Target, the ribosomal processing cysteine protease Prp from Eubacteriales: MIRVTIMQDSLGEPVGFVTEGHAEYAEAGRDIICAAVSVLVLNAVNSVEQFTEDGFQAEQEQESGKIRFHFTEEPSVSGRLLIRSMILGLEQIQEEYGTDYLRLQFEEV

Starting binder, a nanobody: QVQLQESGGGLVQAGGSLRLSCAASGTRLFLLIMGWYRQAPGKERELVAGILDVGHTSYADSVKSRFTISRDNAKNTVYLQMNSLKPEDTAVYYCAAARVGALRFDYWGQGTQVTVSS

The two are predicted to dock like this:
């Protein structure tokens, strides 16, 4: 199961996220879902870096493969939109394949 | 700016091995799809090996089983292990990168010469 936690401000706007993947329970078929989640997440980070001037930090932990992302300043309208676009795609994957593969959750920070 | 720097090229006898390295800077390697290309004299540049963000690899038929691409995201480095080298492997080898989500490889290293003597 892949878990994606979206951090929201008091207004419900996304300010960061953490992804955690587990490759240990399926070889066949999981490649498609892992690839789809990976593209959505990494494209969002790349798009923030390439198309906005927003300050952010993004890291991948070596052992776990966990990805952390957060804006370091108030995010622009464009930066928020790019993260919301990622969330839309992740919600569609969760709806299509169920929470056995992808669980999207939200936390206020 | 994404910048790529190759190293590890050189002269080697047929049947020998070399390991090429590509250090990435200006972004984080885990955001990139990486590839190795080569260009022999008088020939077009060809893809030798590729590696996706999720670790899936692909190889040209001419190098399959002899070459191995790998990545170390913590060191921001991609490798090409080249075994059982042949004279026809002689070329300038280029590291190339694309951001995940991009349409093409937009970032290229300067190239490193590999020469395989018989």
């Amino acid at each position: 199961m892949i878990r994606v936690t979206i951090m929201q401000d008091s207004l419900g706007e996304p300010v960061g996220f953490v992804t955690e993947g587990h490759a240990e329970y399926a070889e066949a078929g999981r490649d498609i879902i892992c690839a789809a989640v990976s593209v959505l997440v990494l494209n969002a980070v790349n798009s923030v870096e390439q198309f906005t001037e927003d300050g952010f930090q993004a890291e991948q932990e070596q052992e776990s493969g966990k990805i952390r992302f957060h804006f370091t300043e108030e995010p622009s309208v464009s930066g928020r939109l790019l993260i919301r676009s990622m969330i839309l795609g992740l919600e569609q994957i969760q709806e299509e394949y169920g929470t056995d593969y992808l669980r999207l959750q939200f936390e206020e920070v | 700016q994404v910048q790529l720097q190759e190293s590890g090229g050189g002269l080697v006898q047929a049947g020998g091995s070399l390991r090429l390295s590509c250090a990435a800077s200006g972004t984080r390697l885990f955001l990139l799809i990486m590839g190795w290309y080569r260009q022999a004299p008088g020939k077009e540049r060809e893809l030798v090996a590729g590696i996706l963000d999720v670790g899936h690899t692909s190889y040209a038929d001419s190098v399959k089983s002899r070459f191995t691409i790998s990545r170390d995201n913590a060191k921001n480095t991609v490798y090409l292990q080249m075994n059982s080298l042949k004279p026809e492997d002689t070329a300038v080898y280029y590291c190339a990168a694309a951001r995940v989500g991009a349409l093409r490889f937009d970032y290229w290293g300067q190239g490193t010469q590999v020469t395989v003597s018989s």

The site spans a helical face of the target, including S38, V39, L42, V45, N46, E49 and Q50, and neighboring strand residues A58, E59, Q60 and I67. All three nanobody CDR loops reach it. Numbering is sequential along each chain, with no antibody scheme, and residues are the binder's unless labeled as target. The structures and binding effects here are a model's predictions, presumably sensible ones, and none has been measured. Each variant is built on and compared with the current lead, initially the starting binder.

Variant 1 combines F30→M, L31→F, V54→S and G101→L, and predicted binding is sharply reduced. In the lead, CDR1's F30 lies against target L42, A58, E59, Q60 and I67, while L31 rests on target V45 and N46. V54 and G101 only graze the surface. Methionine gives up a flat ring and phenylalanine adds bulk next door, but the variant has no reliable pose to show which matters.

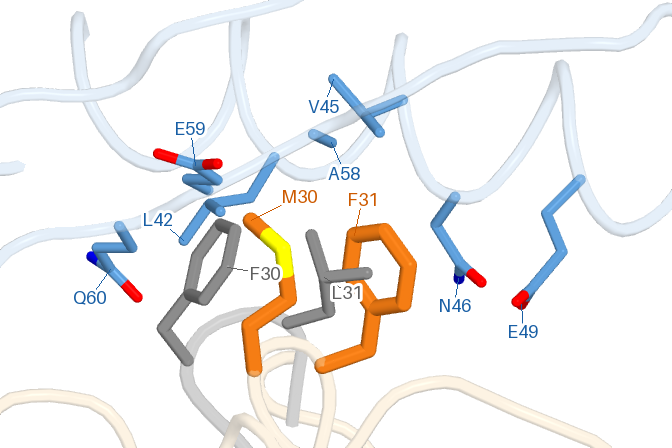
F30→M and L31→F near target L42, V45, N46 and Q60, with old side chains gray, new ones orange and target residues blue. These views use one predicted model apiece and draw its polar contacts as dashes; the text follows the consensus of the predictions, so the two can differ.

Variant 2, with R28→S, F30→R, D53→N and R99→L, ranks far worse and cannot be placed with confidence. R28 in CDR1 and R99 in CDR3 both form salt bridges with target E49, and CDR2's D53 hydrogen-bonds to target S38. Removing both arginines while putting a charge against the hydrophobic target L42 and I67 plausibly costs both electrostatics and packing.

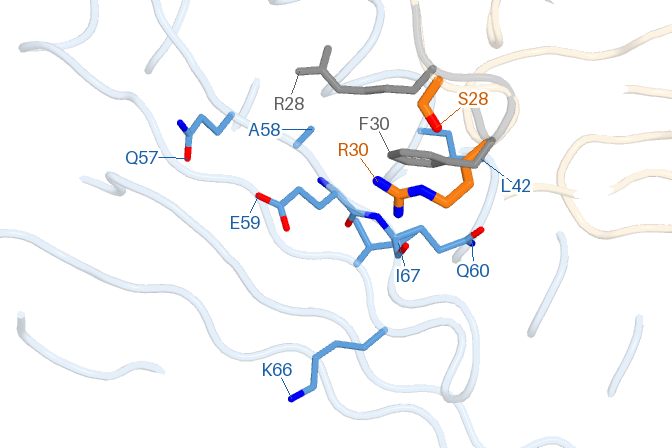
F30→R and R28→S, superposed on the lead's pose, near target L42, A58, Q60 and I67.

Variant 3 is L31→I alone, which the calculation strongly disfavors. Besides its side-chain packing, L31 makes a backbone hydrogen bond to target N46. Isoleucine is just as hydrophobic but branches closer to the backbone, which might disturb the loop in this background. With no dependable pose, that remains a guess.

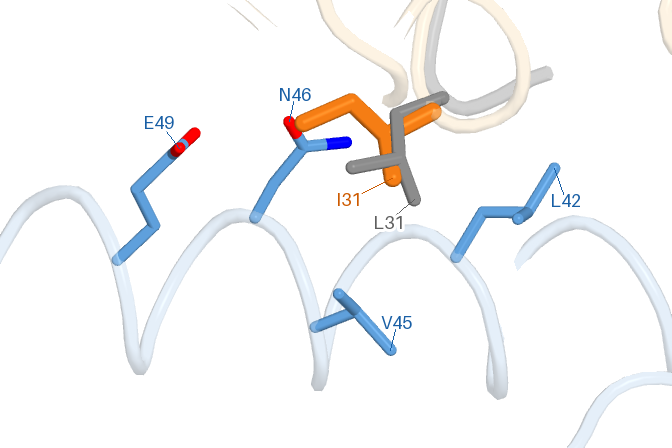
L31→I beside target L42, V45, N46 and E49.

In variant 4, R28→N, L31→N, D53→Q and Y107→W together rank much worse, leaving the binding mode uncertain. Asparagine cannot reproduce R28's salt bridge with target E49, and it is a polar substitute for the leucine on target V45. D53 also loses its charge, while CDR3's Y107 had only brushed target Q50. The individual costs cannot be separated.

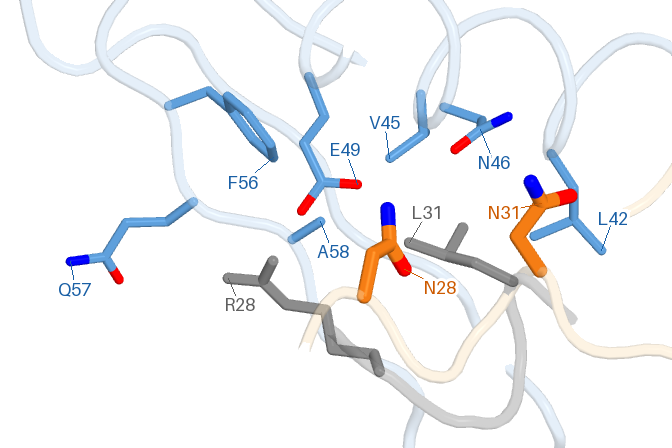
L31→N and R28→N near target V45, N46, E49 and A58.

Variant 5 carries G26→L, F30→L and V54→P. Predicted binding drops steeply, and no convincing pose emerges. Leucine offers less surface than F30 for spanning the target's helix and strands. G26 and V54 make little contact, but losing a glycine and adding a proline could each restrict a loop's shape.

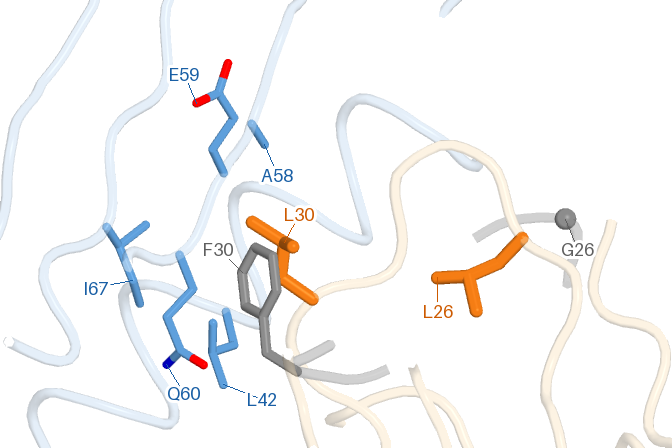
F30→L and G26→L, superposed on the lead's pose, with target L42, A58, Q60 and I67.

T27→R, R28→Y, F30→Y and D53→K make up variant 6, which is heavily disfavored and has no trustworthy pose. T27 and R28 both engage target E49 in the lead, and shifting the arginine one position need not preserve that geometry. The variant also adds a hydroxyl to the ring against target L42 and reverses the charge beside target S38.

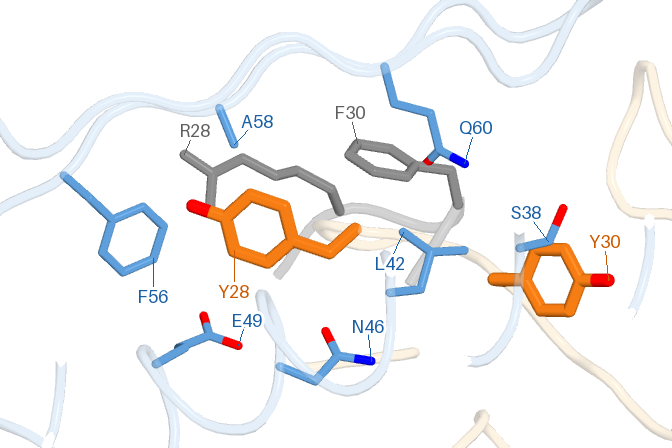
F30→Y and R28→Y among target L42, E49, A58 and Q60.

With F30→W, L31→I and R99→G, variant 7 ranks far worse, again without a clear placement. Glycine removes the side chain that bonds to target N46 and E49 and lies along target Q50. Since L31→I already caused a large drop alone, this says little about tryptophan.

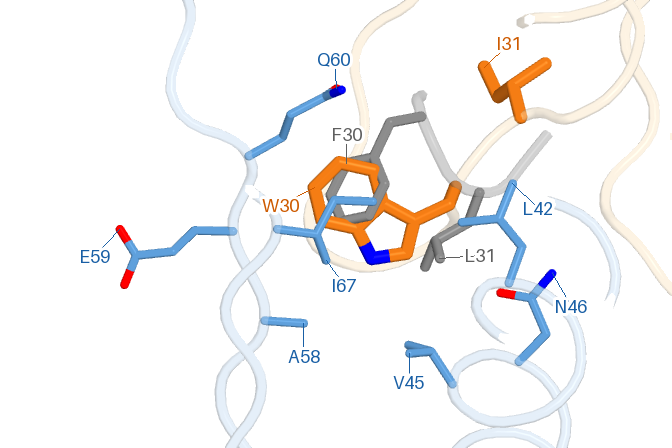
F30→W and L31→I near target L42, V45, N46 and I67.

Variant 8 makes the single replacement R28→H, and predicted binding is reduced. Arginine pairs with target E49, hydrogen-bonds to the backbone of target A58 and packs against that residue. Histidine merely grazes target A58, and F30 loses its contact with target I67. A shorter, mostly neutral side chain seems unable to link helix and strand as arginine does.

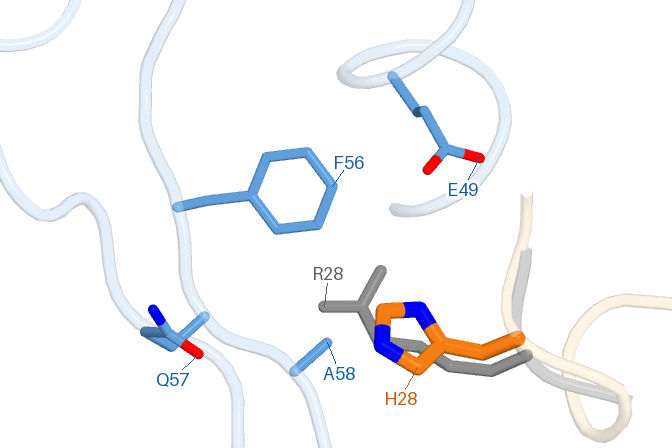
R28→H with target E49, F56, Q57 and A58.

For variant 9, L31→H, V100→A and Y107→S, the ranking is far worse and the pose unresolved. V100 in CDR3 covers target V39 and L42 and bonds through its backbone to target N46. Alanine could keep that bond but would cover less, and histidine brings polarity to target V45, so thinner hydrophobic contact is a reasonable suspect.

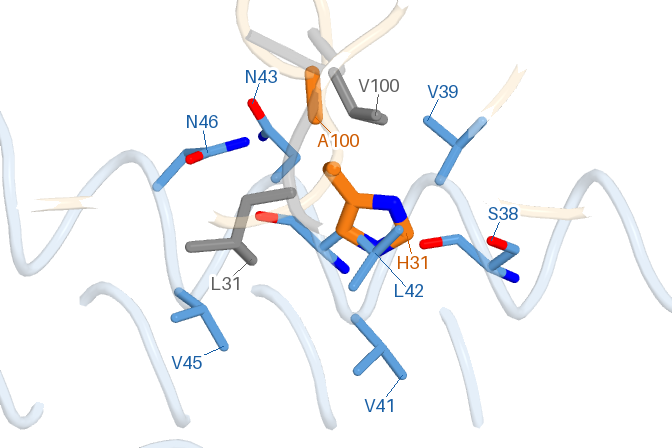
L31→H and V100→A, superposed on the lead's pose, near target V39, L42, V45 and N46.

Variant 10, L31→T, is disfavored by the calculation. Threonine keeps the backbone bond to target N46 and adds another hydrogen bond to it, but leucine's packing on target V45 and N46 disappears. R99 also loses its own bond to target N46. The new polar contact apparently does not repay what it displaces.

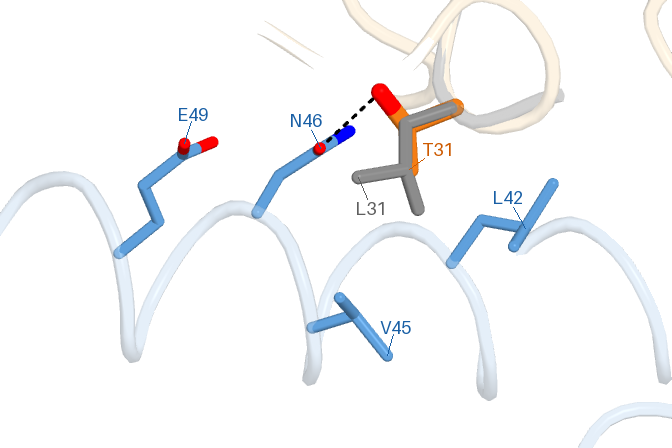
L31→T next to target L42, V45, N46 and E49.

Variant 11 brings together L29→I, L52→W and H56→Q, and predicted binding is improved. Neither I29 in CDR1 nor W52 in CDR2 touches the target steadily, just as before, and Q56 only skims target G29. Elsewhere, framework residues R71 and N73 gain backbone hydrogen bonds with target Q62, while R28 lets go of target A58 and D53 stops packing on target L42. This suggests a small shift in how the nanobody sits, which no single replacement can be credited with. All three carry forward in the new lead.

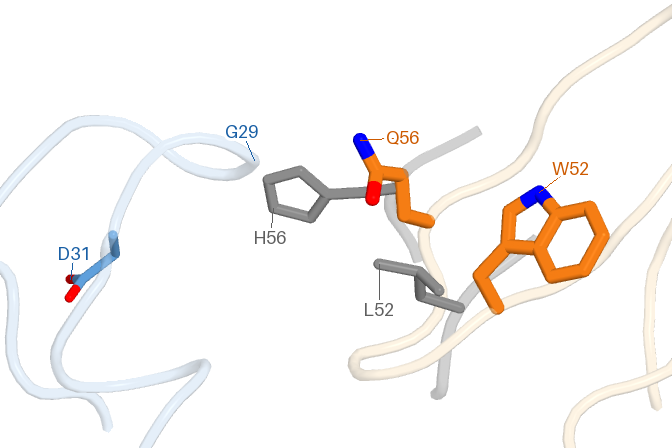
H56→Q and L52→W, with target G29 and D31.

Variant 12 adds T27→L, V54→L and V100→I, ranks much worse, and yields no credible pose. Leucine lacks the hydroxyl that lets T27 bond to target E49. The valines, here against target A35 and L42 respectively, both grow and may crowd the helix.

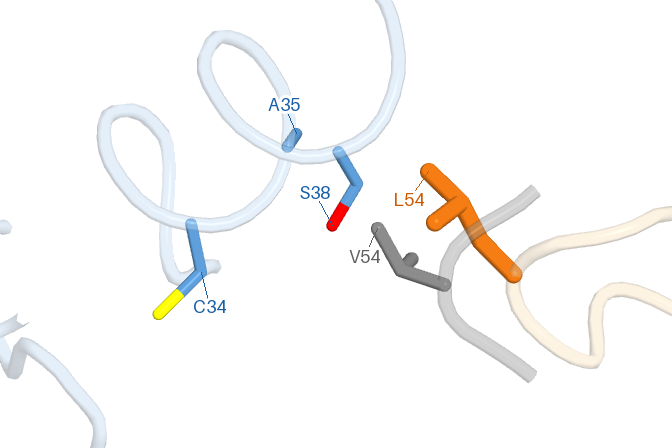
V54→L beside target C34, A35 and S38.

G26→L, T27→F, L31→F and V54→A give variant 13, whose predicted binding is greatly reduced and whose placement is uncertain. T27's hydroxyl is again removed, CDR1 gains considerable bulk near target V45 and E49, and alanine offers less to target A35. Any of these could contribute.

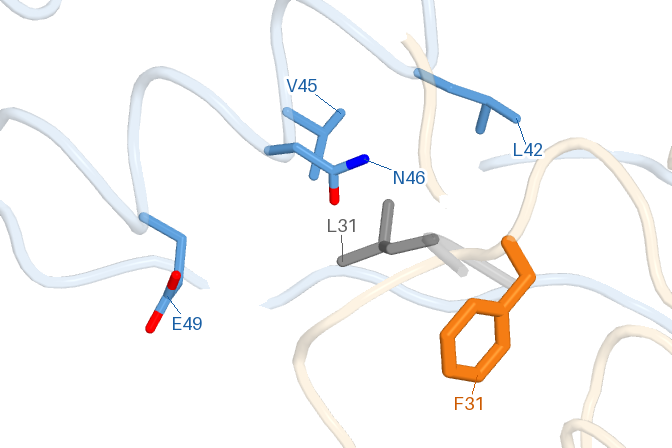
L31→F near target L42, V45, N46 and E49.

Variant 14 changes only A102→G and is favored by the calculation. This CDR3 position has no stable target contact before or after. However, W52 now packs on target V39, and V100 recovers its backbone bond to target N46, which had lapsed in the lead. Glycine's freedom may let the loop settle better against the helix. G102 joins the current lead.

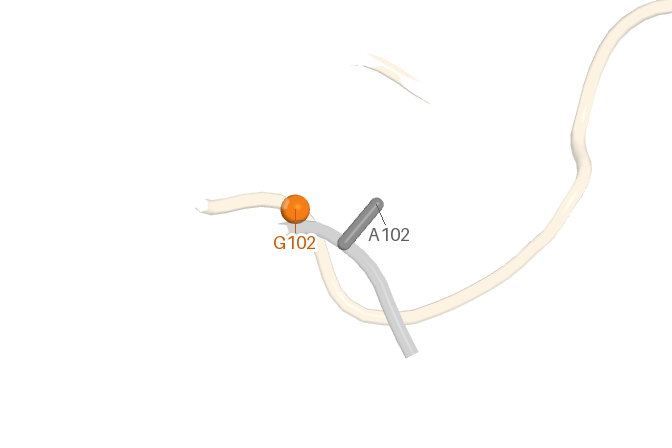
A102→G, with no target residue close enough to be drawn.

Variant 15, carrying R28→L, F30→W and Y107→F, ranks far worse. In this lead R28 forms its salt bridge with target E59, whereas leucine just brushes target A58. Tryptophan reaches the same target residues as F30, so the bigger ring finds no new partners. Y107's faint contact with target Q50 goes, as does R99's packing there. The lost salt bridge fits the histidine result, though it is not isolated here.

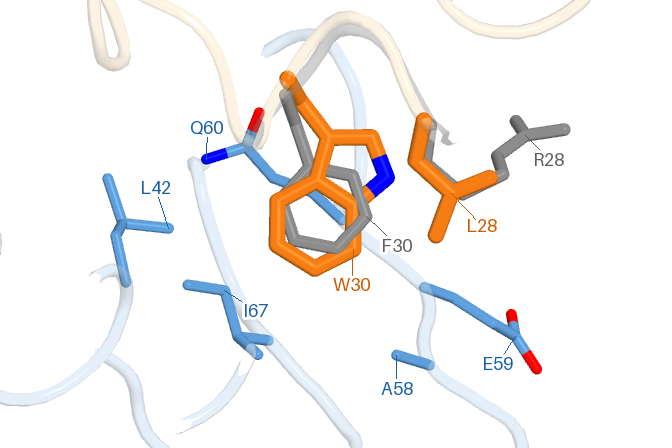
F30→W and R28→L with target L42, A58, E59 and I67.

Variant 16 combines L31→I, M34→V, G55→A and R104→S, and it ranks better. Isoleucine keeps the packing on target V45 and the backbone bond to target N46, and adds packing on the latter. The other three positions stay out of steady contact. R28 returns to target E49, bonds to the backbone of target A58 and packs on target F56, although R99 loses its packing on target Q50. All four replacements enter the lead.

The same L31→I was strongly disfavored alone in the starting binder. Its effect appears to depend on the surrounding sequence, or the other replacements may outweigh its cost.

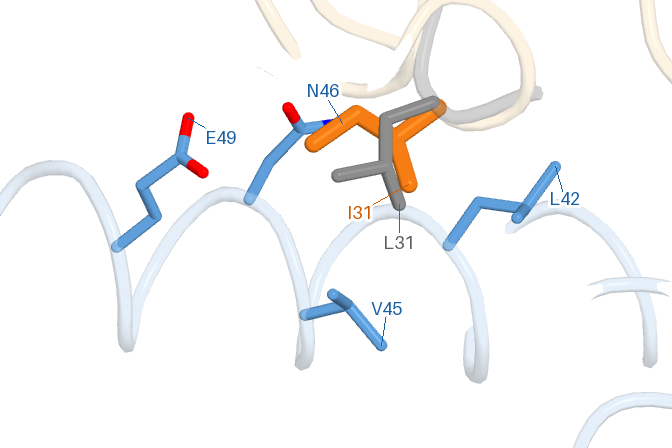
L31→I against target L42, V45, N46 and E49.

With D53→E, variant 17 shows reduced predicted binding. Aspartate hydrogen-bonds to target S38 and Q60 in this lead, while glutamate loses those bonds and lies against target V39. W52 comes away from target S38 and V39, and V54 from target G65. Since the charge is unchanged, the extra length probably misplaces the carboxylate and unsettles CDR2.

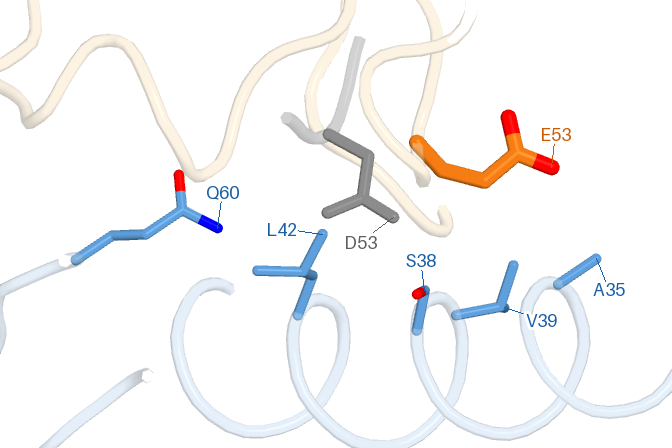
D53→E among target A35, S38, V39, L42 and Q60.

Variant 18 tries T27→N, F30→W and V100→Y. It is strongly disfavored, with no reliable pose. Asparagine changes the geometry of the hydrogen-bond partner for target E49, and larger rings replace both residues that flank target L42. Crowding is plausible but cannot be confirmed.

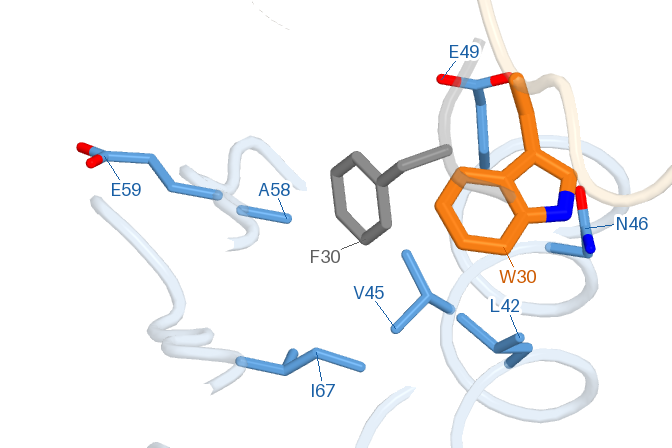
F30→W, superposed on the lead's pose, near target L42, A58, E59 and I67.

The best design overall is variant 16, which has a confident predicted interface and ranks far better than the start. It carries L29→I, L31→I, M34→V, L52→W, G55→A, H56→Q, A102→G and R104→S.

Its sequence: QVQLQESGGGLVQAGGSLRLSCAASGTRIFILIVGWYRQAPGKERELVAGIWDVAQTSYADSVKSRFTISRDNAKNTVYLQMNSLKPEDTAVYYCAAARVGGLSFDYWGQGTQVTVSS

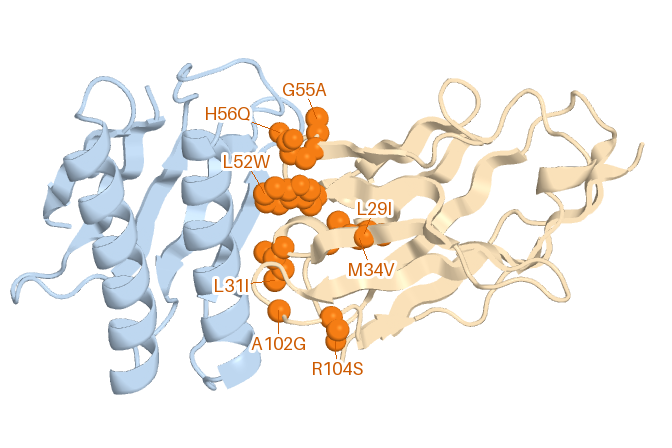
The whole final complex, with the target pale blue, the binder pale orange and side chains that differ from the start as orange spheres.

For this target, the predictions favor hydrophobic cover along the helix and adjoining strands: F30 across target L42, A58 and I67, leucine or (depending on background) isoleucine at 31 on target V45, a compact V100 on target V39 and L42, and W52 on target S38 and V39. Around that, they favor well-placed polar groups. R28, R99 and T27 converge on target E49, R99 and the backbones of 31 and 100 bond to target N46, the short D53 links target S38 and Q60, and framework R71 and N73 hold target Q60 and Q62.

The clearest things to avoid are histidine in place of R28, threonine at 31 and a longer acid at 53. Replacing T27, F30, V54, R99 or V100 was always disfavored too, but only ever tested in combination. The predicted gains came from variants that kept these residues and mostly changed positions with no steady target contact, so the loop positions around the contacts look like the best place to explore.